Interviewer: The target is the sulfurtransferase complex subunit TusB from the TACK group: MTSSCLYLISSKNEYGVKVALESDVNDKAICLIQDAVYLACKGPASKYIDDAIKRNIQIYVIEKDIVRRGLEKLINPSIKIINYSELIDLIFKYERVLNL

The starting binder is an antibody Fv: VH: QVQLTESGPGLVAPSQSLSITCTVSGFSLSDDRVHWVRQPPGKGLEWLVVIFSAGITYYNSALKSRLSISKDNSKSQVFLKMNSLQTDDTAMYYCARGMLFDYWGQGTTLTVSS VL: DIELTQSPATLSVTPGDSVSLSCRASQSITNEVHWYQQKSHESPRLLIKYAKILVSGIPSRFSGSGSGTDFTLSINSVETEDFGMYFCQQNFQNPLTFGGGTKLEIK

In silico complex, binder last:
Amino acid sequence: MTSSCLYLISSKNEYGVKVALESDVNDKAICLIQDAVYLACKGPASKYIDDAIKRNIQIYVIEKDIVRRGLEKLINPSIKIINYSELIDLIFKYERVLNL
Amino acid sequence: QVQLTESGPGLVAPSQSLSITCTVSGFSLSDDRVHWVRQPPGKGLEWLVVIFSAGITYYNSALKSRLSISKDNSKSQVFLKMNSLQTDDTAMYYCARGMLFDYWGQGTTLTVSS
Amino acid sequence: DIELTQSPATLSVTPGDSVSLSCRASQSITNEVHWYQQKSHESPRLLIKYAKILVSGIPSRFSGSGSGTDFTLSINSVETEDFGMYFCQQNFQNPLTFGGGTKLEIK
């Protein structure tokens, strides 16, 4: 049985976040990469992200993907910005990593 | 070999400004974040500010009005400025690398005294 | 702000004793707690990351446990070089905060 899971989400639709929210895993986190970093921005398309924050699910976003898209000033302050070296540390922290 | 070294004025009068520099080697400021953390004599550690590799900054809200961080990647230097110094700003000031503070400088002492 | 409360403030032991240091968070921080050692006149040194993961090069007598709000650093058979200050730190949310520290001293 998986007791911890990191969800790597790479597309900007909210399906991956919904899957992470609905999972039975108690110790879980979300990392937004590539186009999924748009989900980290404040706005109407952040419904499932807002719900994850309210549930104390840790949400990370990759700095380079934010900067490449010019989103630096739009990121929800509750979301933790990390680099790829720090993502490697997170990957070793969780029993399972799922790409969504 | 990762190294961080702080340098600063040592002694400053109340109401003046602090400027301290963290010089790094063994990594690039374009690859990792740097924090400033202080420790008053005989007391615990207080996080002040971080500057990320791409220049995003976050400040401790209690001190945000008095703090400014910047860097020069080509000089491998991170700069901290603190305005309106008071005696309770007397502390050891450290810079540290990364999300997990895996490397620390030796620190530089600031004494705020008239 | 997330407050980290460390107890006891001071722990006096003889080398060879086993000890446990407590860190309690004011809200759940999952496993986002890290432990540092600071010897007299030195910078802090990272010992344990993510509550339980021993940092490379740190002696195996150090271990960490806990999740949520209650965390423990354990030292099995304290050695003379282990005396000093121990701090927990959270990076679950900004501002990053440290506990007030536990001083481990010789009895």
């Amino acid at each position: 049985m998986t007791s911890s899971c990191l969800y790597l989400i790479s597309s900007k639709n909210e399906y991956g976040v919904k899957v992470a929210l609905e999972s039975d895993v108690n110790d879980k986190a979300i990392c937004l990469i590539q186009d999924a970093v748009y989900l980290a921005c404040k706005g109407p398309a952040s419904k499932y992200i807002d719900d994850a924050i309210k549930r104390n699910i840790q949400i990370y976003v990759i700095e380079k993907d934010i900067v490449r898209r010019g989103l630096e000033k739009l990121i929800n302050p509750s979301i933790k910005i990390i680099n790829y070296s720090e993502l490697i540390d997170l990957i070793f922290k969780y029993e399972r990593v799922l790409n969504l | 070999q990762v190294q961080l070294t702080e340098s600063g004025p040592g002694l400053v009068a109340p109401s003046q400004s602090l400027s301290i520099t963290c010089t790094v080697s063994g990594f690039s400021l374009s690859d990792d974040r740097v924090h400033w953390v202080r420790q008053p004599p005989g007391k615990g550690l207080e996080w002040l500010v971080v500057i990320f590799s791409a220049g995003i900054t976050y400040y401790n809200s209690a001190l945000k009005s008095r703090l400014s961080i910047s860097k020069d990647n080509s000089k491998s230097q991170v700069f901290l400025k603190m305005n309106s110094l008071q005696t309770d700003d007397t502390a050891m000031y450290y810079c540290a690398r990364g999300m997990l503070f895996d490397y620390w400088g030796q620190g530089t002492t600031l004494t705020v005294s008239s | 702000d997330i407050e980290l409360t460390q107890s006891p403030a001071t722990l006096s032991v003889t080398p060879g004793d086993s000890v446990s240091l407590s860190c309690r968070a004011s809200q759940s921080i999952t496993n986002e707690v890290h432990w540092y050692q600071q010897k007299s006149h030195e910078s802090p040194r990272l010992l344990i990351k993510y509550a339980k993961i021993l940092v490379s090069g740190i002696p195996s007598r150090f271990s960490g446990s806990g999740s949520g709000t209650d965390f423990t650093l354990s030292i099995n058979s304290v050695e003379t070089e282990d005396f000093g200050m121990y701090f927990c730190q959270q990076n679950f949310q900004n501002p990053l905060t440290f506990g007030g520290g536990t001083k481990l001293e010789i009895k």

Where do they meet?

Designer: On a patch of helices, strands and loops, where Ile81 lies among acidic Glu63, Glu86 and Asp89 and basic Lys80 and Lys93. Every structure and binding outcome here is computed, not measured. Binder residues carry VH or VL and are numbered sequentially along each chain; unlabelled residues are the target's.

Interviewer: Take VH Arg33→His in CDR-H1 with VL Tyr50→Gly in CDR-L2. The arginine forms a salt bridge with Glu86 and hydrogen-bonds to the Ile81 backbone, while the tyrosine rests against Lys93. Is this variant predicted to bind worse?

Designer: Yes, far worse. No reliable binding pose emerges. Histidine probably lacks the reach and charge, and glycine has no side chain to pack, but their effects can't be separated.

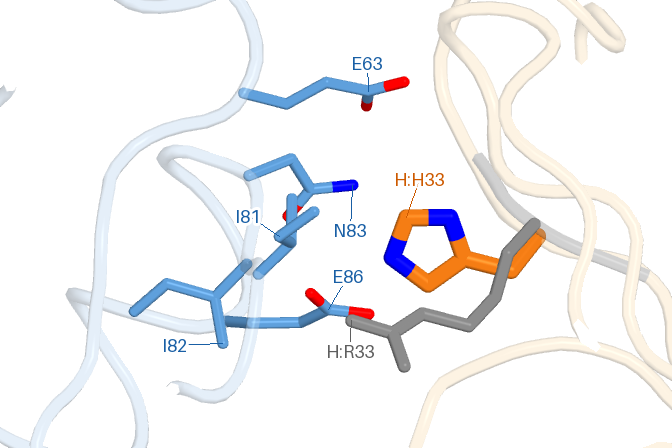
VH Arg33→His on the template's pose near Ile81 and Glu86, with the old side chain gray, the new orange and target residues blue. Only one of the repeated predictions is pictured each time, with dashes for its possible hydrogen bonds; the text goes by what most predictions agree on, which may be fewer bonds.

Interviewer: Judge VH Ile56→Arg in CDR-H2 with VL Phe92→Gly in CDR-L3. The isoleucine touches Glu63, Glu72 and Ile81; the phenylalanine touches Asn56 and Gln58, its backbone bonding to the latter. Does predicted binding drop?

Designer: Yes, steeply, and the pose becomes uncertain. Despite the nearby acids, arginine may fit poorly, or losing the ring may cost too much.

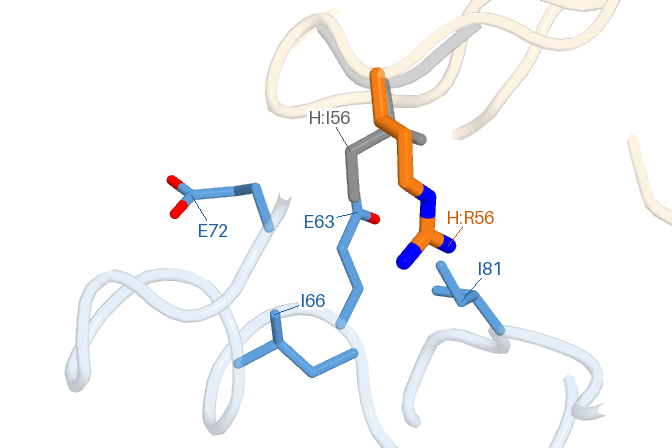
VH Ile56→Arg on the template's pose, near Glu63, Glu72 and Ile81.

Interviewer: Rate VL Phe92→Gln, replacing that same ring, with VL Lys49→Asn, at a framework position without lasting target contact: helps, hurts, or neutral?

Designer: Neutral in the prediction, so the starting design remains our template, the best so far. The glutamine and VL Thr30 hydrogen-bond to Gln58, and VL Glu32 packs against Lys80, perhaps offsetting the lost ring. The asparagine makes no stable contact.

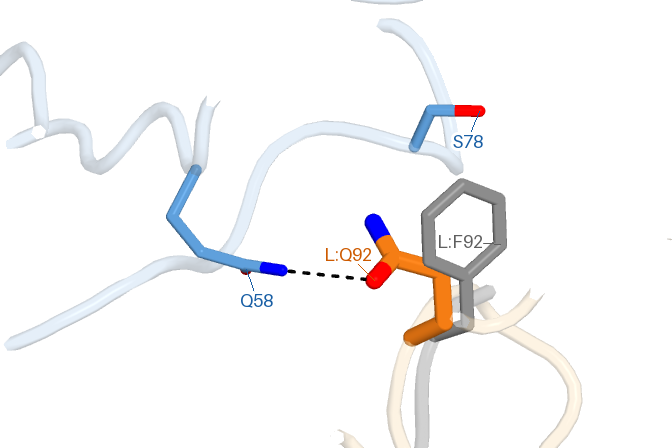
VL Phe92→Gln near Gln58 and Ser78, with the template laid onto the new pose.

Interviewer: In CDR-H1, VH Asp31 bonds to Asn83 through its backbone. Does VH Asp31→Ala help or hurt?

Designer: Neither, as modelled, and the template stays. Alanine makes the same backbone bond, suggesting the side chain matters little.

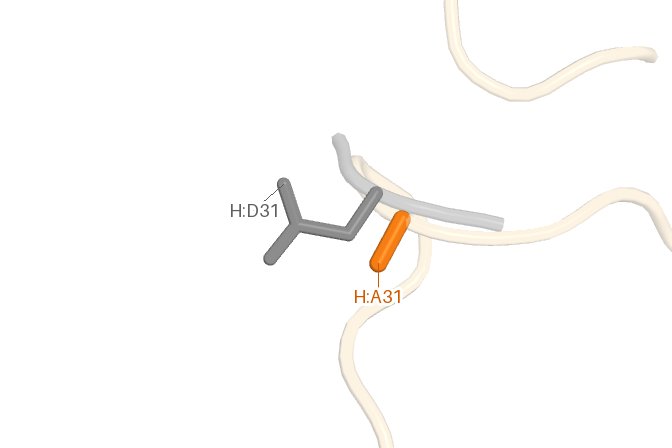
VH Asp31→Ala, with no target residue near enough to draw.

Interviewer: VH Arg33→Leu alone, at the contact with Glu86 and Ile81: keep or toss?

Designer: Toss; predicted binding worsens greatly, with no convincing pose. Leucine's side chain can form neither the salt bridge nor the hydrogen bond, which likely anchor the binder.

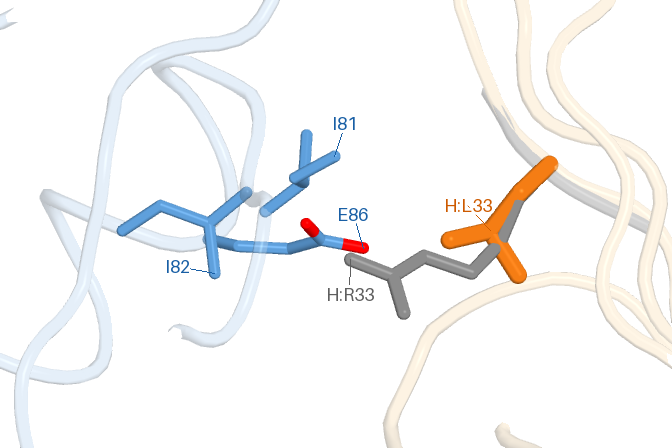
VH Arg33→Leu on the template's pose, near Ile81, Ile82 and Glu86.

Interviewer: VH Ser53→Lys replaces a CDR-H2 hydrogen-bond partner of Glu63, and VL Phe92→Leu replaces the ring against Asn56 and Gln58. Is this variant expected to bind worse?

Designer: Yes, much worse, and it can't be placed reliably. Since VL position 92 tolerates glutamine, I suspect the long lysine, though neither edit is isolated.

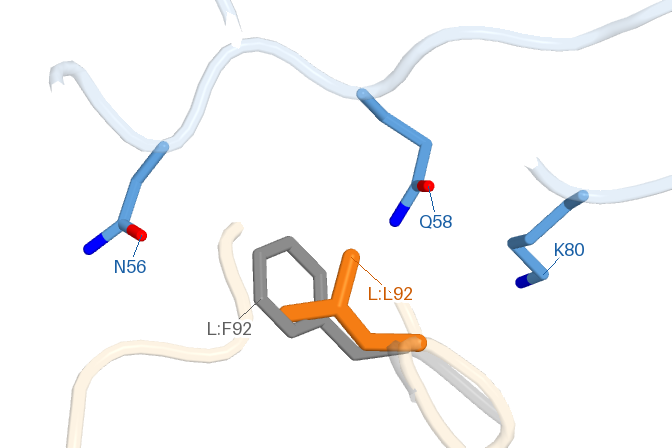
VL Phe92→Leu on the template's pose, near Asn56, Gln58 and Lys80.

Interviewer: Judge VH Phe52→Leu in CDR-H2 with VL Ile53→Lys in CDR-L2. The phenylalanine lies against Glu63 and Ile81; the isoleucine has no regular partner. Does predicted binding drop?

Designer: No, it climbs, and both edits enter the template. Leucine keeps both contacts, lysine grazes Lys93, and VH Ser53 shifts its side-chain bond from Glu63 to Asn83. The smaller leucine may let the loop settle, but either edit could be responsible.

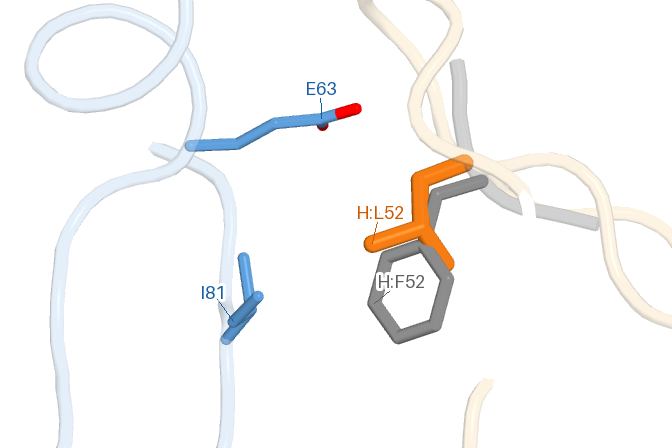
VH Phe52→Leu beside Glu63 and Ile81.

Interviewer: Rate VH Ser53→Asp with VL Asn31→Thr in CDR-L1. The serine bonds to Asn83 and, by its backbone, Glu63; the asparagine currently holds nothing steadily.

Designer: The pair is predicted to help, and both carry forward. Aspartate keeps those bonds despite sitting near Glu63's like charge, and threonine hydrogen-bonds to Lys93. VH Met99 engages Glu86 and VL Lys49 forms a salt bridge with Asp89. These gains apparently outweigh contacts that CDR-H2 loses with Glu63, Val67 and Ile81.

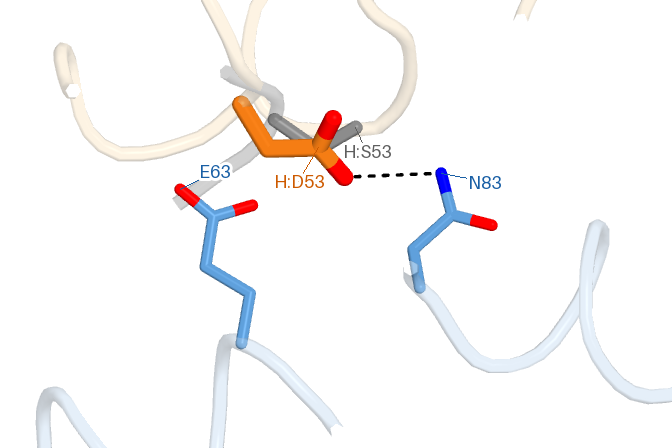
VH Ser53→Asp beside Glu63 and Asn83.

Interviewer: VH Leu52→Phe restores the ring at Glu63 and Ile81, while VL Tyr50→Thr replaces one now lying on Leu90 and Lys93. Does that help or hurt?

Designer: It hurts predicted binding badly. The pose changes, with phenylalanine on Ile91 and threonine lacking a steady partner. Threonine is probably too short to replace tyrosine, though the reversion may contribute.

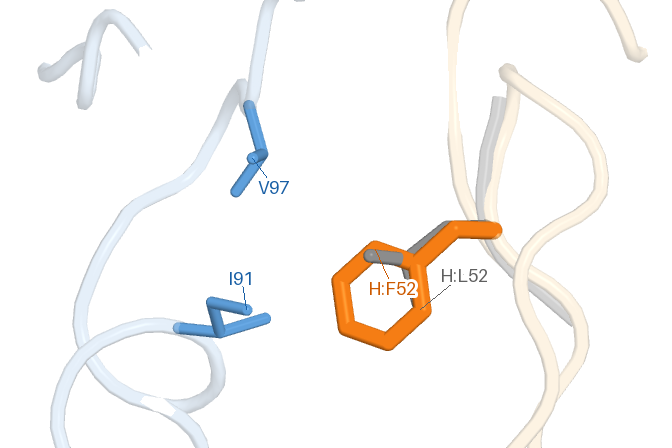
VH Leu52→Phe near Ile91 and Val97, with the template laid onto the new pose.

Interviewer: VH Ile56→Val trims a residue touching Glu72, and VL Tyr50→Leu changes that same contact with Leu90 and Lys93. Keep or toss?

Designer: Toss; computed binding worsens sharply. Valine engages Glu63 and its loop gains contacts, but leucine reaches only Lys93. The bonds from VH Met99 to Glu86, VL Thr31 to Lys93 and VL Lys49 to Asp89 disappear, suggesting a looser hold on that helix.

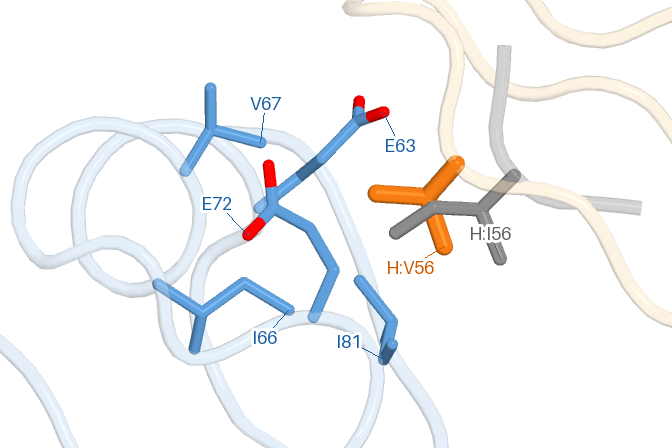
VH Ile56→Val near Glu63, Glu72 and Ile81.

Interviewer: VH Ala54 in CDR-H2 nestles against Glu63 and makes a backbone bond to it. Is the VH Ala54→Ser variant predicted to bind worse?

Designer: No, better, and it becomes the template. Serine keeps both contacts and adds a side-chain hydrogen bond to Glu63, which VH Asp53 now also presses against. A small hydroxyl donating to the carboxylate plausibly explains the gain.

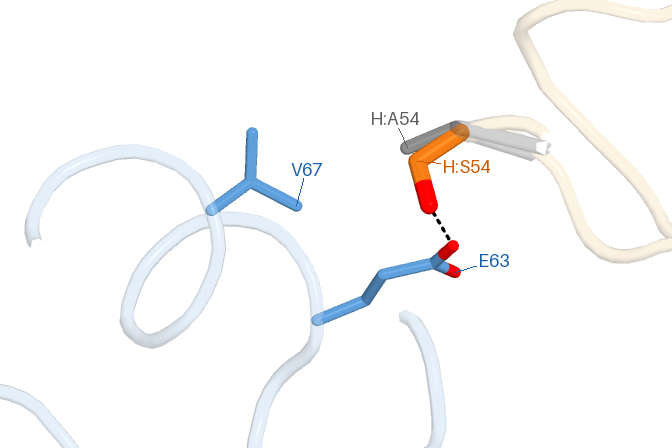
VH Ala54→Ser beside Glu63 and Val67.

Interviewer: Judge VH Tyr58→Gln in CDR-H2 with VL Glu32→Leu in CDR-L1. The tyrosine only brushes Ile81. The glutamate touches Gln58, hydrogen-bonds to Tyr60 and forms salt bridges with Lys80 and Lys93. Does predicted binding drop?

Designer: No, it climbs, and both join the template. Glutamine still skims Ile81, and leucine retains only Gln58. However, VL Tyr50 gains packing and a hydrogen bond with Asp89, and the VL Phe92 backbone bonds to Lys80. Better seating may repay the lost salt bridges, but neither edit earns the credit alone.

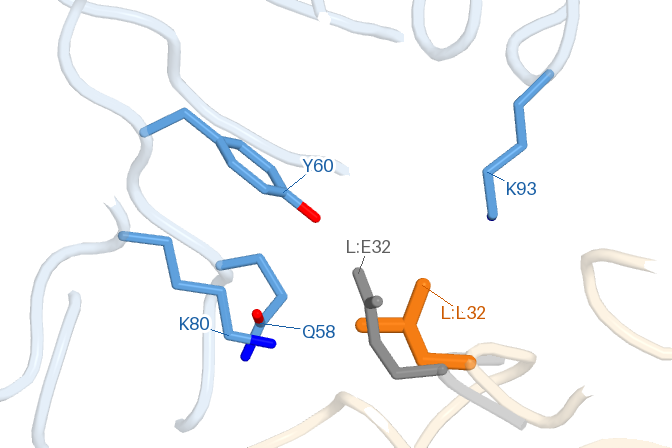
VL Glu32→Leu among Gln58, Tyr60, Lys80 and Lys93.

Interviewer: Rate VH Leu52→Pro, at the contact with Glu63 and Ile81, together with VL Tyr50→Phe, at the contact with Asp89, Leu90 and Lys93.

Designer: It hurts severely in the prediction, leaving no trustworthy pose. Proline may distort CDR-H2, and phenylalanine lacks the hydroxyl for bonding to Asp89; either could matter.

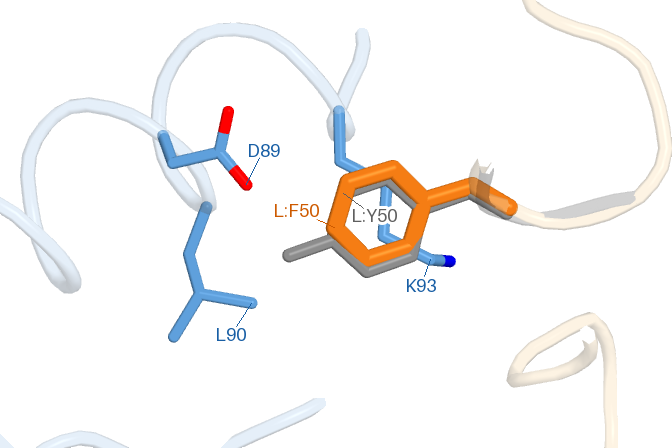
VL Tyr50→Phe on the template's pose, near Asp89, Leu90 and Lys93.

Interviewer: VH Arg33 still holds Glu86 and the Ile81 backbone. On this template, does VH Arg33→Leu help or hurt?

Designer: It hurts modelled binding greatly, again without a dependable pose. The gains elsewhere apparently can't replace this anchor.

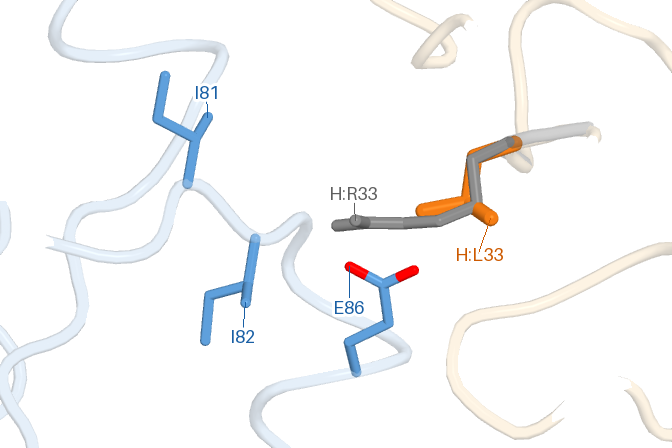
VH Arg33→Leu on the current template's pose, near Ile81 and Glu86.

Interviewer: VL Lys53→Ile reverts a residue now leaning on Lys93, and VL Asn91→Lys changes a CDR-L3 residue whose backbone bonds to Lys80. Keep or toss?

Designer: Toss; predicted binding worsens. The backbone bond survives, but isoleucine loses Lys93. That loss, or the new positive charge near Lys80, may be the cause.

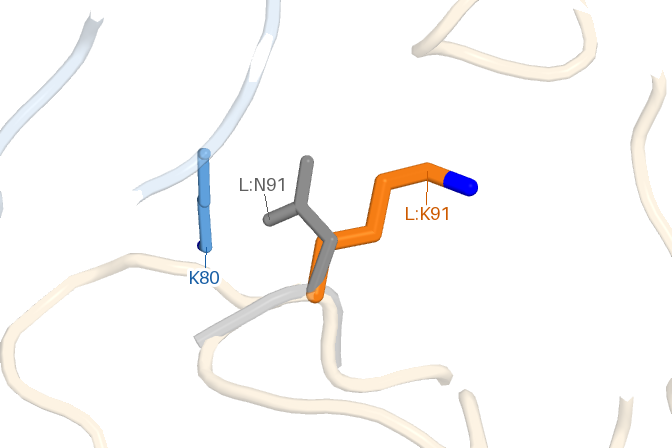
VL Asn91→Lys beside Lys80.

Interviewer: Now VH Leu52→Phe, against Glu63 and Ile81, comes with VL Tyr50→Gly, against Asp89, Leu90 and Lys93. Is this variant expected to bind worse?

Designer: Yes, far worse. Phenylalanine keeps both contacts, but glycine holds none. The VH Asp31 bond to Asn83 and VL Thr31 bond to Lys93 also go, despite new contacts at Val67, Asn56 and Ser78. The missing tyrosine seems the likelier cause, though it isn't isolated.

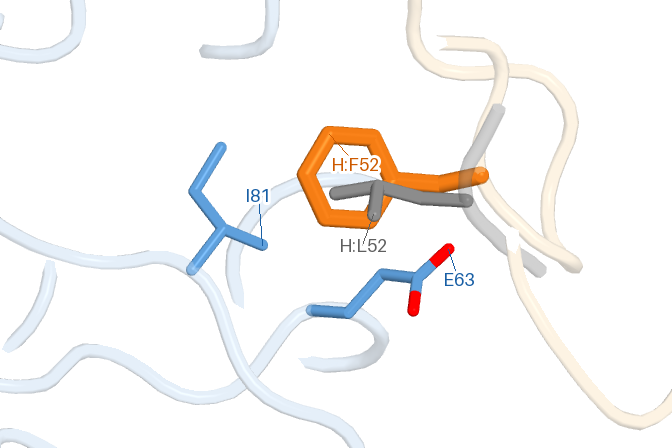
VH Leu52→Phe beside Glu63 and Ile81.

Interviewer: Judge VH Arg33→Ile, at the bonds to Ile81 and Glu86, with VH Met99→Asn, where CDR-H3 rests on Glu86. Does predicted binding drop?

Designer: Yes, heavily, and no credible pose remains. Losing the arginine probably suffices, judging by the leucine variants, so the asparagine's effect is unknown.

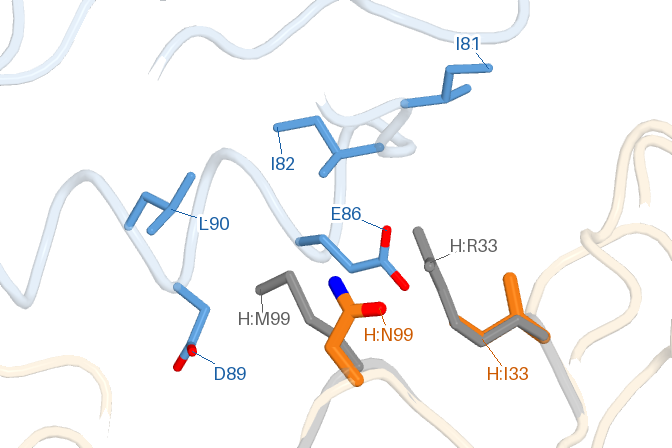
VH Met99→Asn and VH Arg33→Ile on the template's pose, near Ile81, Glu86 and Leu90.

Interviewer: Which design is best overall?

Designer: The one carrying VH Phe52→Leu, VH Ser53→Asp, VH Ala54→Ser, VH Tyr58→Gln, VL Asn31→Thr, VL Glu32→Leu and VL Ile53→Lys. It is predicted to bind far better than the start, with a confidently modelled interface: VH: QVQLTESGPGLVAPSQSLSITCTVSGFSLSDDRVHWVRQPPGKGLEWLVVILDSGITQYNSALKSRLSISKDNSKSQVFLKMNSLQTDDTAMYYCARGMLFDYWGQGTTLTVSS VL: DIELTQSPATLSVTPGDSVSLSCRASQSITTLVHWYQQKSHESPRLLIKYAKKLVSGIPSRFSGSGSGTDFTLSINSVETEDFGMYFCQQNFQNPLTFGGGTKLEIK

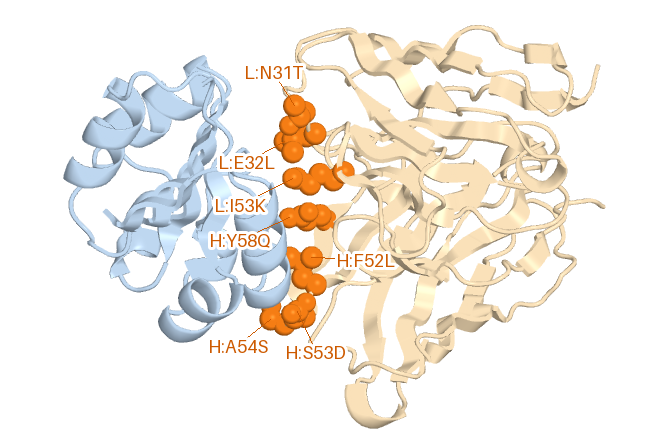
The final complex, with the target pale blue, the binder pale orange and the changed side chains as orange spheres.

Interviewer: So what does this target want from a binder?

Designer: Above all, the predictions favor VH Arg33, long and positive, reaching Glu86 and the Ile81 backbone. They also favor VL Tyr50, with its ring and hydroxyl along Asp89, Leu90 and Lys93. Every variant replacing it fares far worse, though always alongside another edit.

Near Glu63, they favor a small hydrogen-bond donor, VH Ser54. Paired edits support aliphatic VH Leu52 and VH Ile56 over Ile81, short polar VH Asp53 at Asn83, VL Leu32 against Gln58, and VL Thr31 and VL Lys53 at Lys93. VH position 31 tolerates alanine, and VL position 92 can accommodate glutamine.

On paired evidence only, they argue against proline or long basic residues at the CDR-H2 positions tried, and against lysine at VL position 91. Charge matching alone is a poor guide here: variants adding positive residues beside Glu63 lose predicted binding, while one giving up the salt bridges to Lys80 and Lys93 gains it.